# Mutating a minibinder against a molluscan RNase H-like domain

The target was a reverse transcriptase RNase H-like domain-containing protein from a mollusc, possibly just one domain of it.

Target sequence: MTKKGKPNRLEWSESAEHAFQSLKQALVKFPILKLPDIGQMFILQTDASNRGIGAVLLQHSGNEKLPVAYAGRKLKESEQNYATIEKECLAIIWAVSKFQRYLYGAEFLLETDHKPLIYLHQAKVNNARLMRWALSLQPYRFRLMSIKGKENVGADSLSRI

Starting design, a 63-residue minibinder: MKKLVKKKGYSVRFSDDDGSTMYFFAFKDIEKAKEYAKELYEFYTKKGYKMNEPKFDYVEYLN

Predicted structure:
């Protein structure tokens, strides 16, 4: 009989919510923002948590990446039951759709962990939902860049709404 | 080299029937924010999204 566990630790806490609110306040207090320039390459960052998904759209301004827009939503009740890697796939699919105005028709840089897309391509043959997600990405051209969690603070923060 | 200065302005916030919220920032005056909001609202509704009326927030940003 396998040890099927209750979580060894809580994924979500009052202190985690407080830290999220503090991070949101810090981001609002010192934003470095730019208006979108349709003629330049966009950069999309995505992340997911147990309760939400988030994305940041950026562009270069000189040697810096500056945010252009943010997006976030809470996971639906059914989505909260997805595996962690499926939630990460959902964040990508959702973010690309929400920023379609900027991302369709030209190559963009997708900054996230590459494991979700590898998983998506492998698992879609056995799952109609994952197949629909994979098909929804088909019209887009992007390059995938893995980034460290600390470099993805904006998207991570928005995923923890 | 540009020296960053704290500026005051507006952001545009959208919510849709999917529960998503999008934030667009760094408008210097409310009329430019309204113009941009109208363009986005028309784009998303033409694509079939049901959108709440856009909200405008006062923000401080670096420029």
């Amino acid at each position: 009989m396998t040890k099927k566990g209750k979580p060894n630790r809580l994924e979500w806490s009052e202190s985690a919510e407080h830290a999220f609110q503090s991070l949101k306040q810090a981001l609002v207090k010192f934003p470095i923002l730019k208006l979108p320039d349709i003629g330049q390459m966009f950069i999309l960052q995505t992340d997911a948590s147990n309760r939400g998904i988030g994305a940041v759209l950026l562009q270069h301004s000189g040697n810096e990446k500056l945010p252009v827009a943010y997006a976030g939503r809470k996971l639906k009740e059914s989505e909260q039951n997805y595996a962690t890697i499926e939630k990460e796939c959902l964040a990508i699919i959702w973010a690309v759709s929400k920023f379609q105005r900027y991302l369709y028709g030209a190559e963009f840089l997708l900054e996230t962990d590459h494991k979700p897309l590898i998983y998506l391509h492998q698992a879609k043959v056995n799952n109609a939902r994952l197949m629909r997600w994979a098909l929804s990405l088909q019209p887009y051209r992007f390059r995938l860049m893995s980034i460290k969690g600390k470099e993805n603070v904006g998207a991570d923060s928005l995923s923890r709404i | 080299m540009k020296k960053l200065v704290k500026k005051k302005g507006y952001s545009v916030r959208f919510s849709d029937d999917d529960g998503s919220t999008m934030y667009f920032f760094a408008f210097k005056d409310i009329e430019k924010a309204k113009e941009y909001a109208k363009e986005l609202y028309e784009f998303y509704t033409k694509k079939g999204y049901k959108m709440n009326e856009p909200k405008f927030d006062y923000v401080e940003y670096l420029n």

Every structure and binding effect described here was predicted by computation, and none was measured.

The binder's second strand paired with a target strand, through backbone hydrogen bonds from Thr21 to target Gly72 and from Tyr23 to target Tyr70. Further along, binder Phe24 rested against target Ala69 and Tyr102, while Phe25 and Phe27 reached target Leu33 and Leu35, respectively. Near the strand's beginning, binder Ser20 hydrogen-bonded to target Trp94, Asp16 formed a salt bridge with target Lys98, and Asp18 bridged to target Arg73, Lys76 and Lys98. The binder's helix lay around target Arg101.

Each step mutated the working design, meaning the top-ranked sequence at that point, and was compared with it.

## Step 1: Ser20Asp

Ser20Asp ranked worse and was dropped. The serine had hydrogen-bonded to target Trp94 and nestled against it and Lys98. The aspartate only grazed target Ser13, Ser15, Gly72 and Arg73. The binder moved, and Thr21 took over the serine's contacts, but the backbone bonds to target Gly72 and Tyr70 broke. That loss of strand pairing probably explains the result.

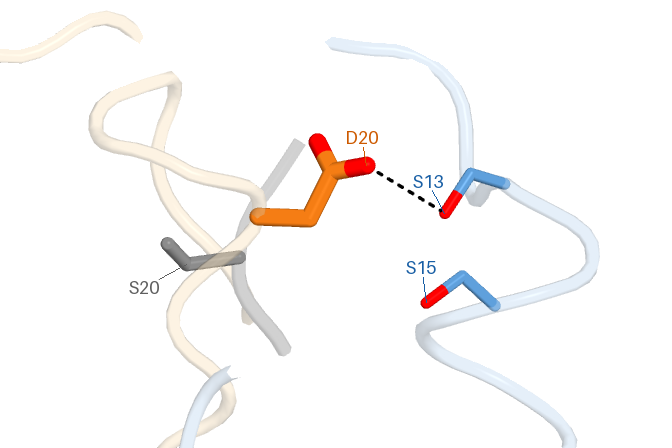
Ser20Asp near target Ser13 and Ser15, with the old binder overlaid on the new pose, the old side chain gray, the new one orange and target residues blue. In every panel, a dashed line is a polar contact in that particular model; the text goes by what most predictions agree on, which may be fewer bonds.

## Step 2: Glu53His

Glu53His was predicted to be harmless, though no improvement, and was not kept. The loop glutamate had no lasting hold on the target, whereas the histidine made a backbone hydrogen bond to target Trp12. Binder Tyr44 also settled against target Lys98. Extra contacts evidently need not raise the ranking.

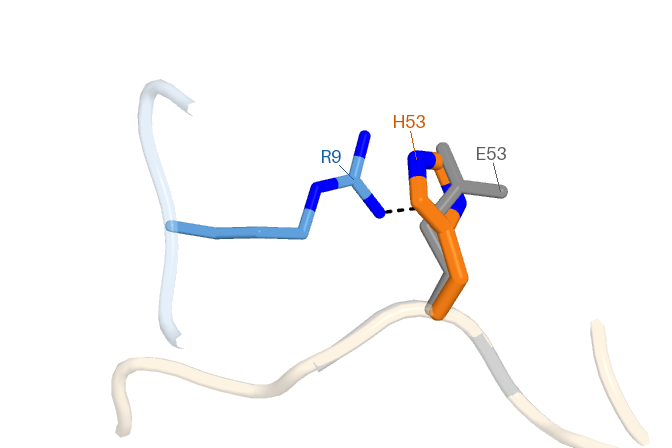
Glu53His near target Arg9, with the old binder overlaid on the new pose.

## Step 3: Gly19Arg

Gly19Arg scored below the working design. Glycine, at the start of the second strand, had skimmed target Gly72 and Arg73. Arginine extended toward target Lys74, Leu75 and Lys76 without gripping them, and binder Asp18 lost its salt bridge to target Lys98. A positive charge probably suits this basic patch poorly.

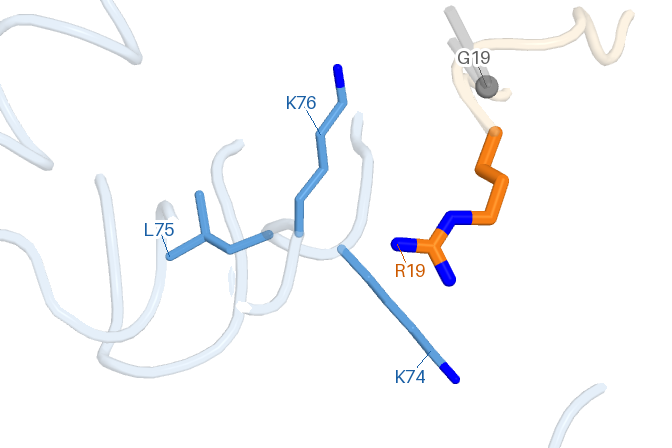
Gly19Arg beside target Lys74, Leu75 and Lys76.

## Step 4: Lys6Phe/Phe24Tyr

The pair Lys6Phe/Phe24Tyr was predicted to be harmful. Loop position 6 had no persistent target contact with either side chain. Tyr24 kept the phenylalanine's contacts with target Ala69 and Tyr102 and added Phe99, while binder Tyr49 gained a hydrogen bond to target Gln100. These contacts do not explain the decline.

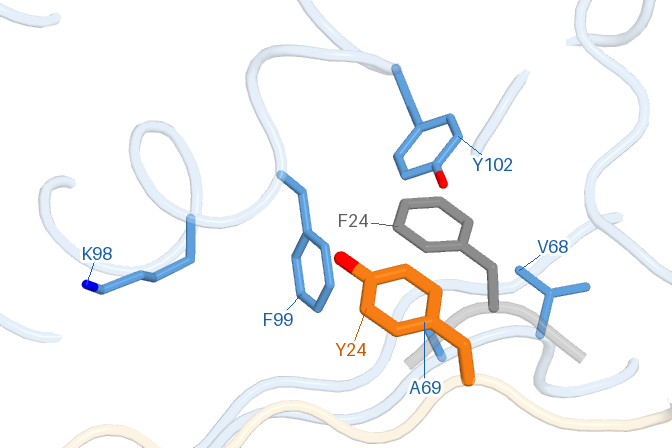
Phe24Tyr among target Val68, Ala69, Lys98, Phe99 and Tyr102.

## Step 5: Phe27Leu/Tyr61Gly

With Phe27Leu/Tyr61Gly, the design ranked worse. Leu27 no longer reached target Leu35, and Gly61, in the third strand, gave up the tyrosine's light touch on target Pro31 and Leu33. The binder repositioned, losing the Asp18 bridge to target Lys98 and the Ser20 bond to target Trp94. Lost hydrophobic bulk or a glycine-loosened strand could be responsible.

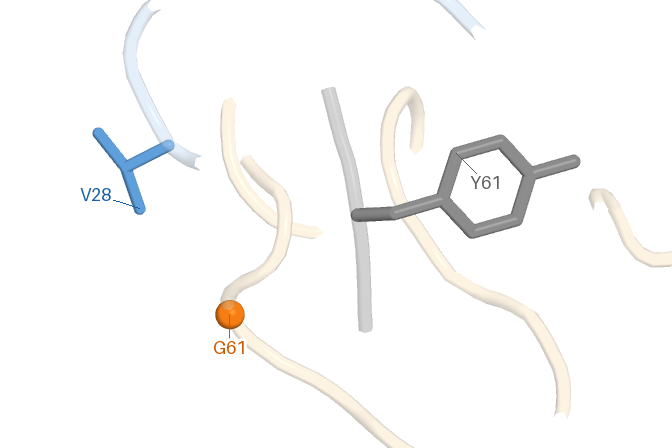
Tyr61Gly near target Val28, with the old binder overlaid on the new pose.

## Step 6: Leu40Lys/Tyr49Asn

Leu40Lys/Tyr49Asn scored below the working design. In the binder's helix, a leucine that had leaned on target Arg101 became a lysine, putting two positive charges close together. In the following loop, Asn49 lost the tyrosine's hydrogen bond to target Ser97. Repulsion is a plausible cause, but the two mutations were not separated.

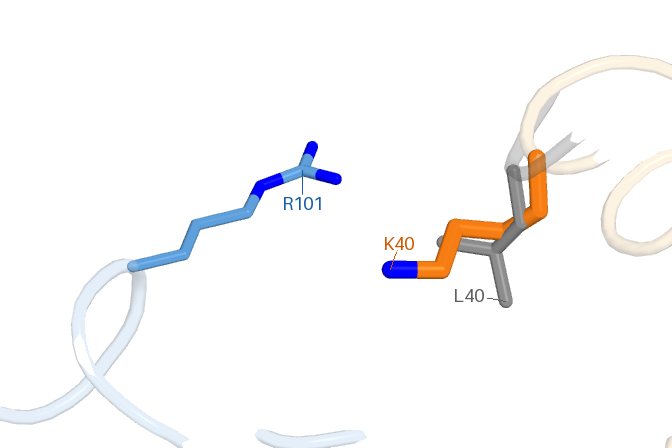
Leu40Lys beside target Arg101, with the old binder overlaid on the new pose.

## Step 7: Lys6Tyr/Tyr36Arg

The prediction for Lys6Tyr/Tyr36Arg was harmful. Position 6 again found no stable partner. Tyr36, in the helix, had lain against target Pro36 and hydrogen-bonded to target Tyr102, and arginine merely brushed both. Losing the ring and its hydroxyl may have outweighed a new backbone bond between binder Phe25 and target Val68.

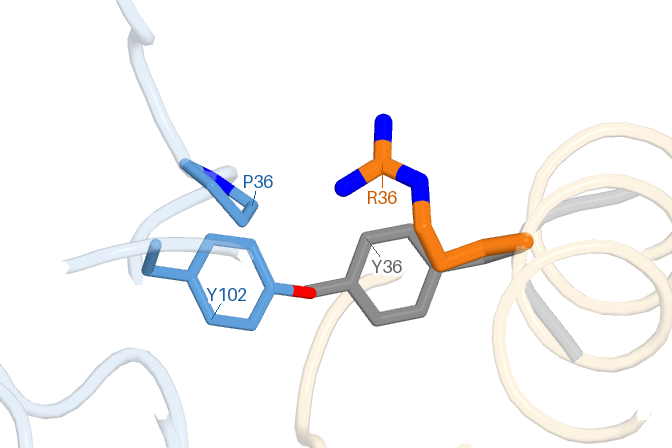
Tyr36Arg near target Pro36 and Tyr102, with the old binder overlaid on the new pose.

## Step 8: Asp18Arg/Leu40Met

Asp18Arg/Leu40Met ranked worse. Met40 preserved the leucine's contact with target Arg101. Reversing the charge at loop position 18, however, erased the salt bridges to target Arg73, Lys76 and Lys98, leaving only a glancing contact with Arg73. The reversal is the likelier culprit, since a cluster of basic side chains favors an acidic partner.

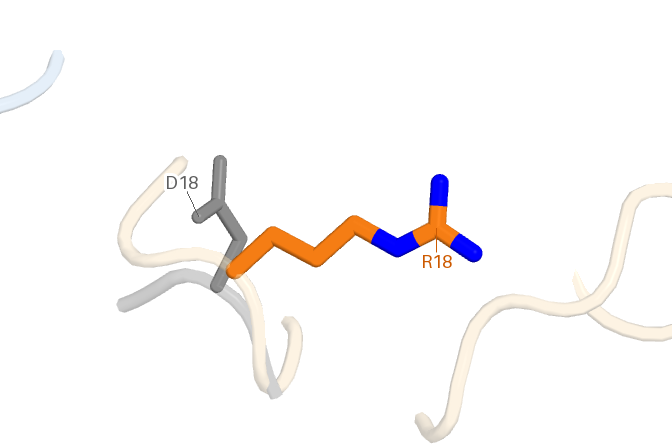
Asp18Arg, with the old binder overlaid on the new pose and no target residue near enough to be drawn.

## Step 9: Tyr23Val/Asn52Ser

Tyr23Val/Asn52Ser ranked better and became the working design. Valine, whose branched side chain favors strands, retained the backbone bond and side-chain contact with target Tyr70 and also met target Phe20. Where the loop asparagine had been unengaged, Ser52 lay against target Trp12 and hydrogen-bonded to it.

Binder Phe24 also reached target Phe99, and Phe25 bonded to the backbone of target Val68, although some contacts, including that of Tyr49 with target Ser97, disappeared. The strand may have seated more fully, but neither mutation can be credited alone.

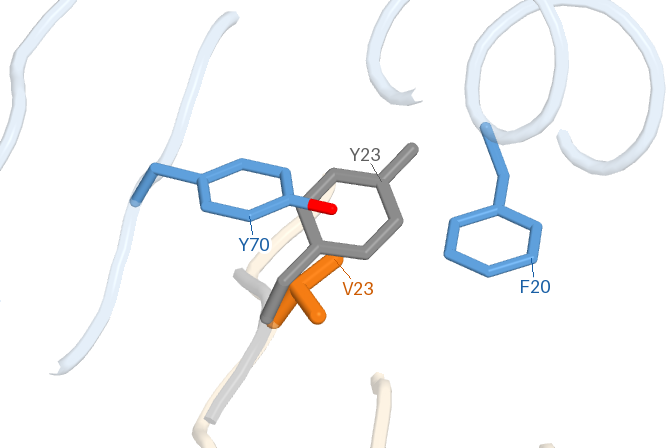
Tyr23Val beside target Phe20 and Tyr70, with the old binder overlaid on the new pose.

## Step 10: Arg13Trp/Tyr44Trp

Arg13Trp/Tyr44Trp was predicted to be harmful, so the step 9 sequence stayed. In the first strand, Trp13 kept contact with target Trp12 and Phe20 and spread onto Leu23, Lys24 and Leu27, but forfeited arginine's salt bridge to target Glu17. In the helix, Trp44 lost the tyrosine's hydrogen bond to the backbone of target Lys98. More hydrophobic contact apparently could not make up for these polar links.

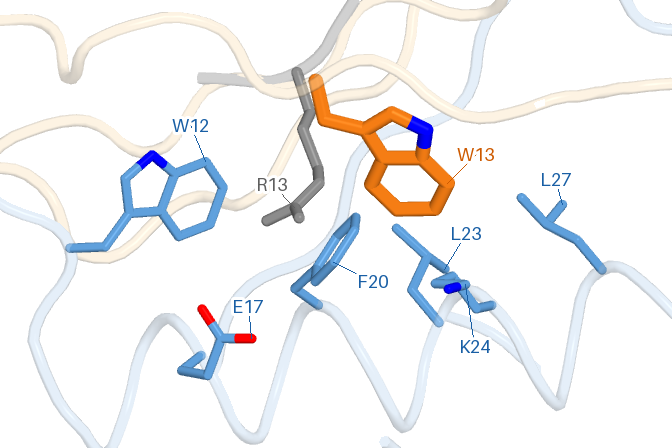
Arg13Trp among target Trp12, Glu17, Phe20, Leu23, Lys24 and Leu27.

## Step 11: Val23Tyr/Pro54Gln

Val23Tyr/Pro54Gln scored below the working design. The restored tyrosine matched valine's contacts with target Phe20 and Tyr70. Loop position 54 traded a faint contact with target Arg9 for faint ones with Phe20 and Lys24. The binder sat differently, and Asp18 lost its bridges to target Arg73 and Lys76. Either the larger ring or the loss of proline's rigidity might have displaced it.

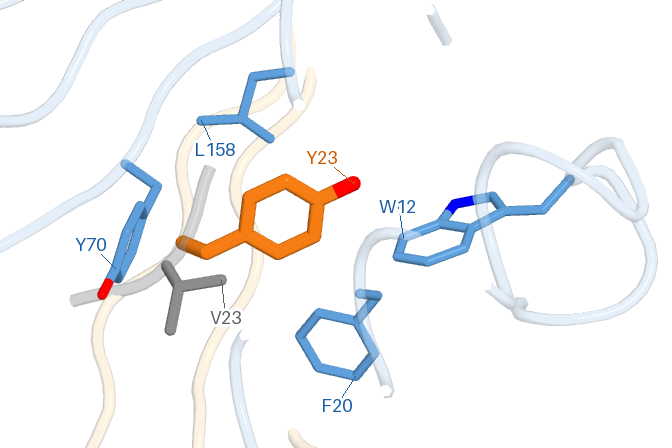
Val23Tyr among target Trp12, Phe20, Tyr70 and Leu158.

## Step 12: Phe14Leu

Phe14Leu ranked level with the working design and was not adopted. Both side chains at this first-strand position only skirted target Trp12. Elsewhere, binder Tyr61 gained contact with target Ile32 as Leu62 lost it. The interface appeared not to need a ring at position 14.

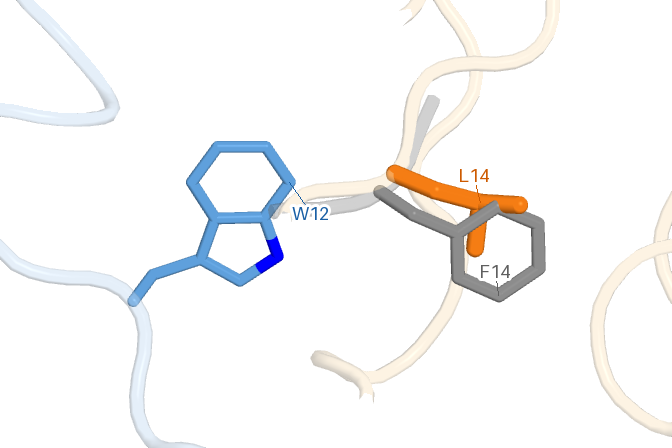
Phe14Leu near target Trp12.

## Step 13: Leu40Gln/Ser52Asn

The design ranked worse with Leu40Gln/Ser52Asn. Gln40 still lay against target Arg101 and Asn52 against target Trp12, but the serine's hydrogen bond to Trp12 vanished, as did a bond from binder Lys47 to target Ser97. This fits a preference for serine at 52, though a polar replacement for the helix leucine could also have hurt.

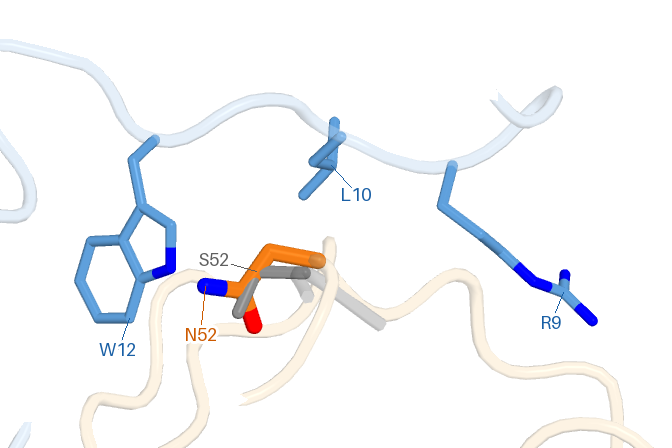
Ser52Asn beside target Arg9, Leu10 and Trp12.

## Step 14: Glu39Thr

Glu39Thr was predicted to be harmless but no help, and was set aside. The shorter, uncharged threonine gave up the helix's salt bridge to target Arg101, and binder Leu40 lost touch with that residue too. This bridge seemed dispensable, perhaps because water competes well for such charges.

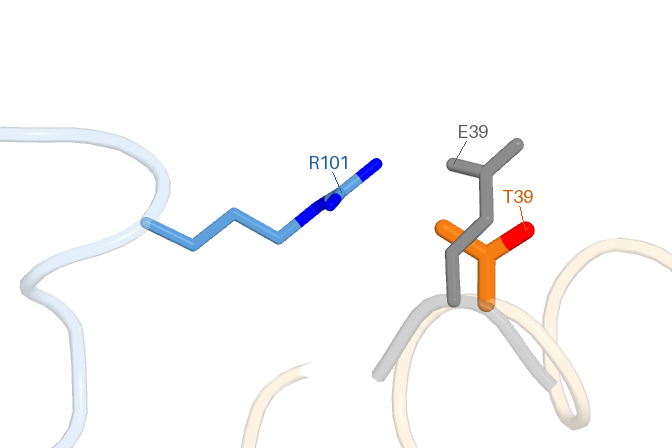
Glu39Thr near target Arg101.

## Step 15: Asp16Glu/Tyr61Trp

Asp16Glu/Tyr61Trp scored below the working design. The longer Glu16 kept the salt bridge to target Lys98 and also lay along it, while Trp61 added target Pro31 to the tyrosine's contact with Leu33. However, binder Asp18 let go of target Lys76, Lys47 of target Ser97, and Leu62 of target Ile32. The larger side chains may have unsettled their neighbors.

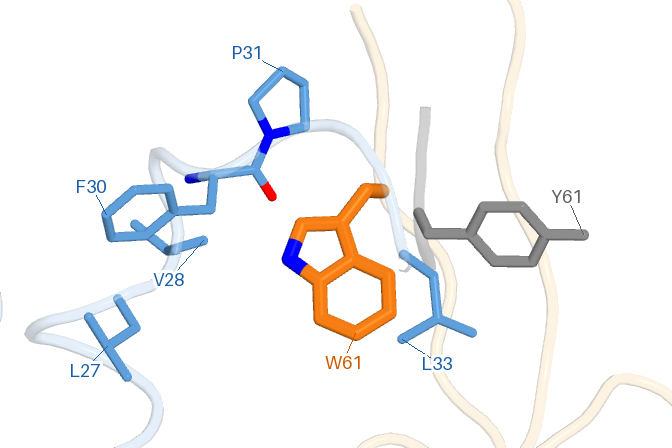
Tyr61Trp among target Leu27, Val28, Phe30, Pro31 and Leu33, with the old binder overlaid on the new pose.

## Step 16: Glu53Leu

Glu53Leu left the ranking about where it was and was not retained. In this background the glutamate already made a backbone hydrogen bond to target Trp12. Leucine kept it and added contact with target Arg9. Together with step 2, this suggests that the side chain at 53 mattered little.

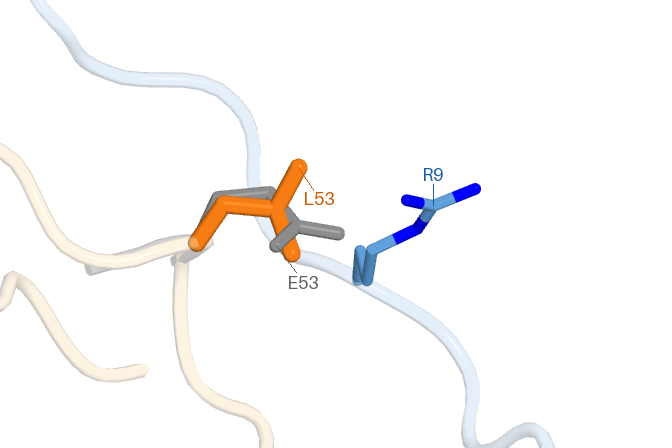
Glu53Leu beside target Arg9.

## Step 17: Phe24Tyr

On its own, Phe24Tyr was predicted to be harmless, with no gain to carry forward. The ring stayed against target Phe99 and Tyr102, left Ala69, and hydrogen-bonded to the backbone of target Lys98. Binder Tyr44 gained bonds to the target backbone, while Lys47 lost those to target Ser97 and Gln100. This casts suspicion on Lys6Phe in step 4, although the background had since changed.

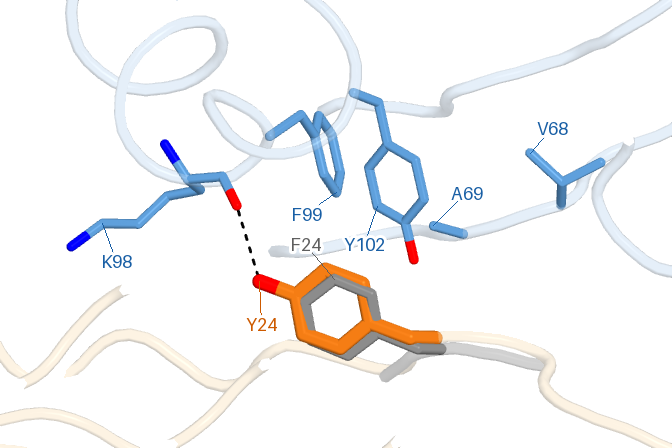
Phe24Tyr among target Val68, Ala69, Lys98, Phe99 and Tyr102.

## Step 18: Phe25Met

Phe25Met was predicted to be helpful and entered the working design. Methionine kept the backbone bond to target Val68 and the contacts with target Leu33, Lys34 and Leu35, and its side chain also reached Pro36 and Val68. A flexible hydrophobic chain probably followed this surface better than a rigid ring. Binder Asn63 gained a backbone hydrogen bond to target Ser61, while Leu40 drew away from target Arg101.

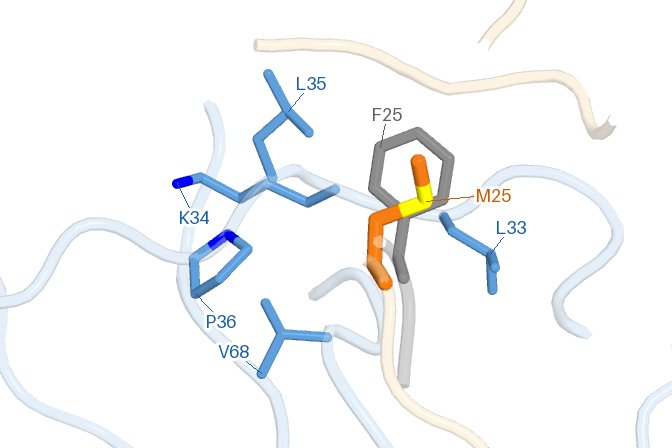
Phe25Met among target Leu33, Lys34, Leu35, Pro36 and Val68.

## Step 19: Ser20Asp/Phe43Tyr

Ser20Asp/Phe43Tyr ranked far worse and was discarded. Asp20 kept the hydrogen bond to target Trp94 and formed salt bridges with target Arg73 and Lys98, but binder Asp18 lost its bridges to those same residues, and Met22 lost contact with Lys98. In the helix, Tyr43 stayed against target Arg101 and hydrogen-bonded to Gln100, which the phenylalanine had simply rested against. The aspartates may have competed for partners. Step 1 also implicates Asp20, though Tyr43 may have contributed.

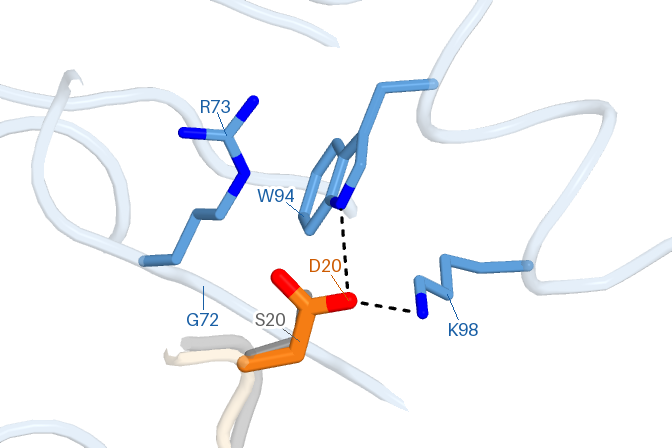
Ser20Asp among target Gly72, Arg73, Trp94 and Lys98.

## The final design and what the target favors

The best design was the one from step 18, carrying Tyr23Val/Phe25Met/Asn52Ser. It ranked far better than the start, and its interface was predicted with confidence.

Final sequence: MKKLVKKKGYSVRFSDDDGSTMVFMAFKDIEKAKEYAKELYEFYTKKGYKMSEPKFDYVEYLN

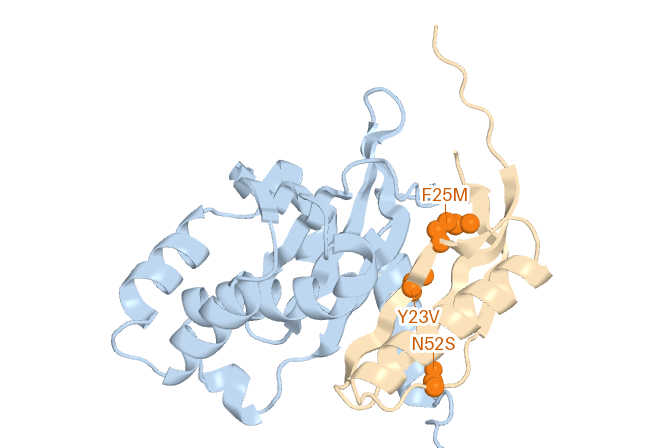
The final complex, with the target pale blue, the binder pale orange and the side chains that differ from the start shown as orange spheres.

The predictions favored a binder strand paired through positions 21, 23 and 25 with target Gly72, Tyr70 and Val68. Along it, they favored compact valine at 23, either phenylalanine or tyrosine at 24, and flexible methionine at 25, the only gain traced to a single mutation.

Facing target Arg73, Lys76 and Lys98, the preferred arrangement was aspartate at binder positions 16 and 18, glycine at 19 and a small, neutral serine at 20. Designs with arginine at 18 or 19, or another acid at 20, fared worse.

Evidence from paired mutations more tentatively supported binder Arg13 opposite target Glu17, Ser52 against target Trp12, and Tyr36 and Tyr44 as hydrogen-bonding partners for the target's helix. It also argued against a positive charge at 40, beside target Arg101. Binder positions 14, 39 and 53 tolerated the changes tried. Overall, the predictions favored avoiding added bulk or charge that gained local contacts at the expense of strand pairing or the salt bridges of Asp18.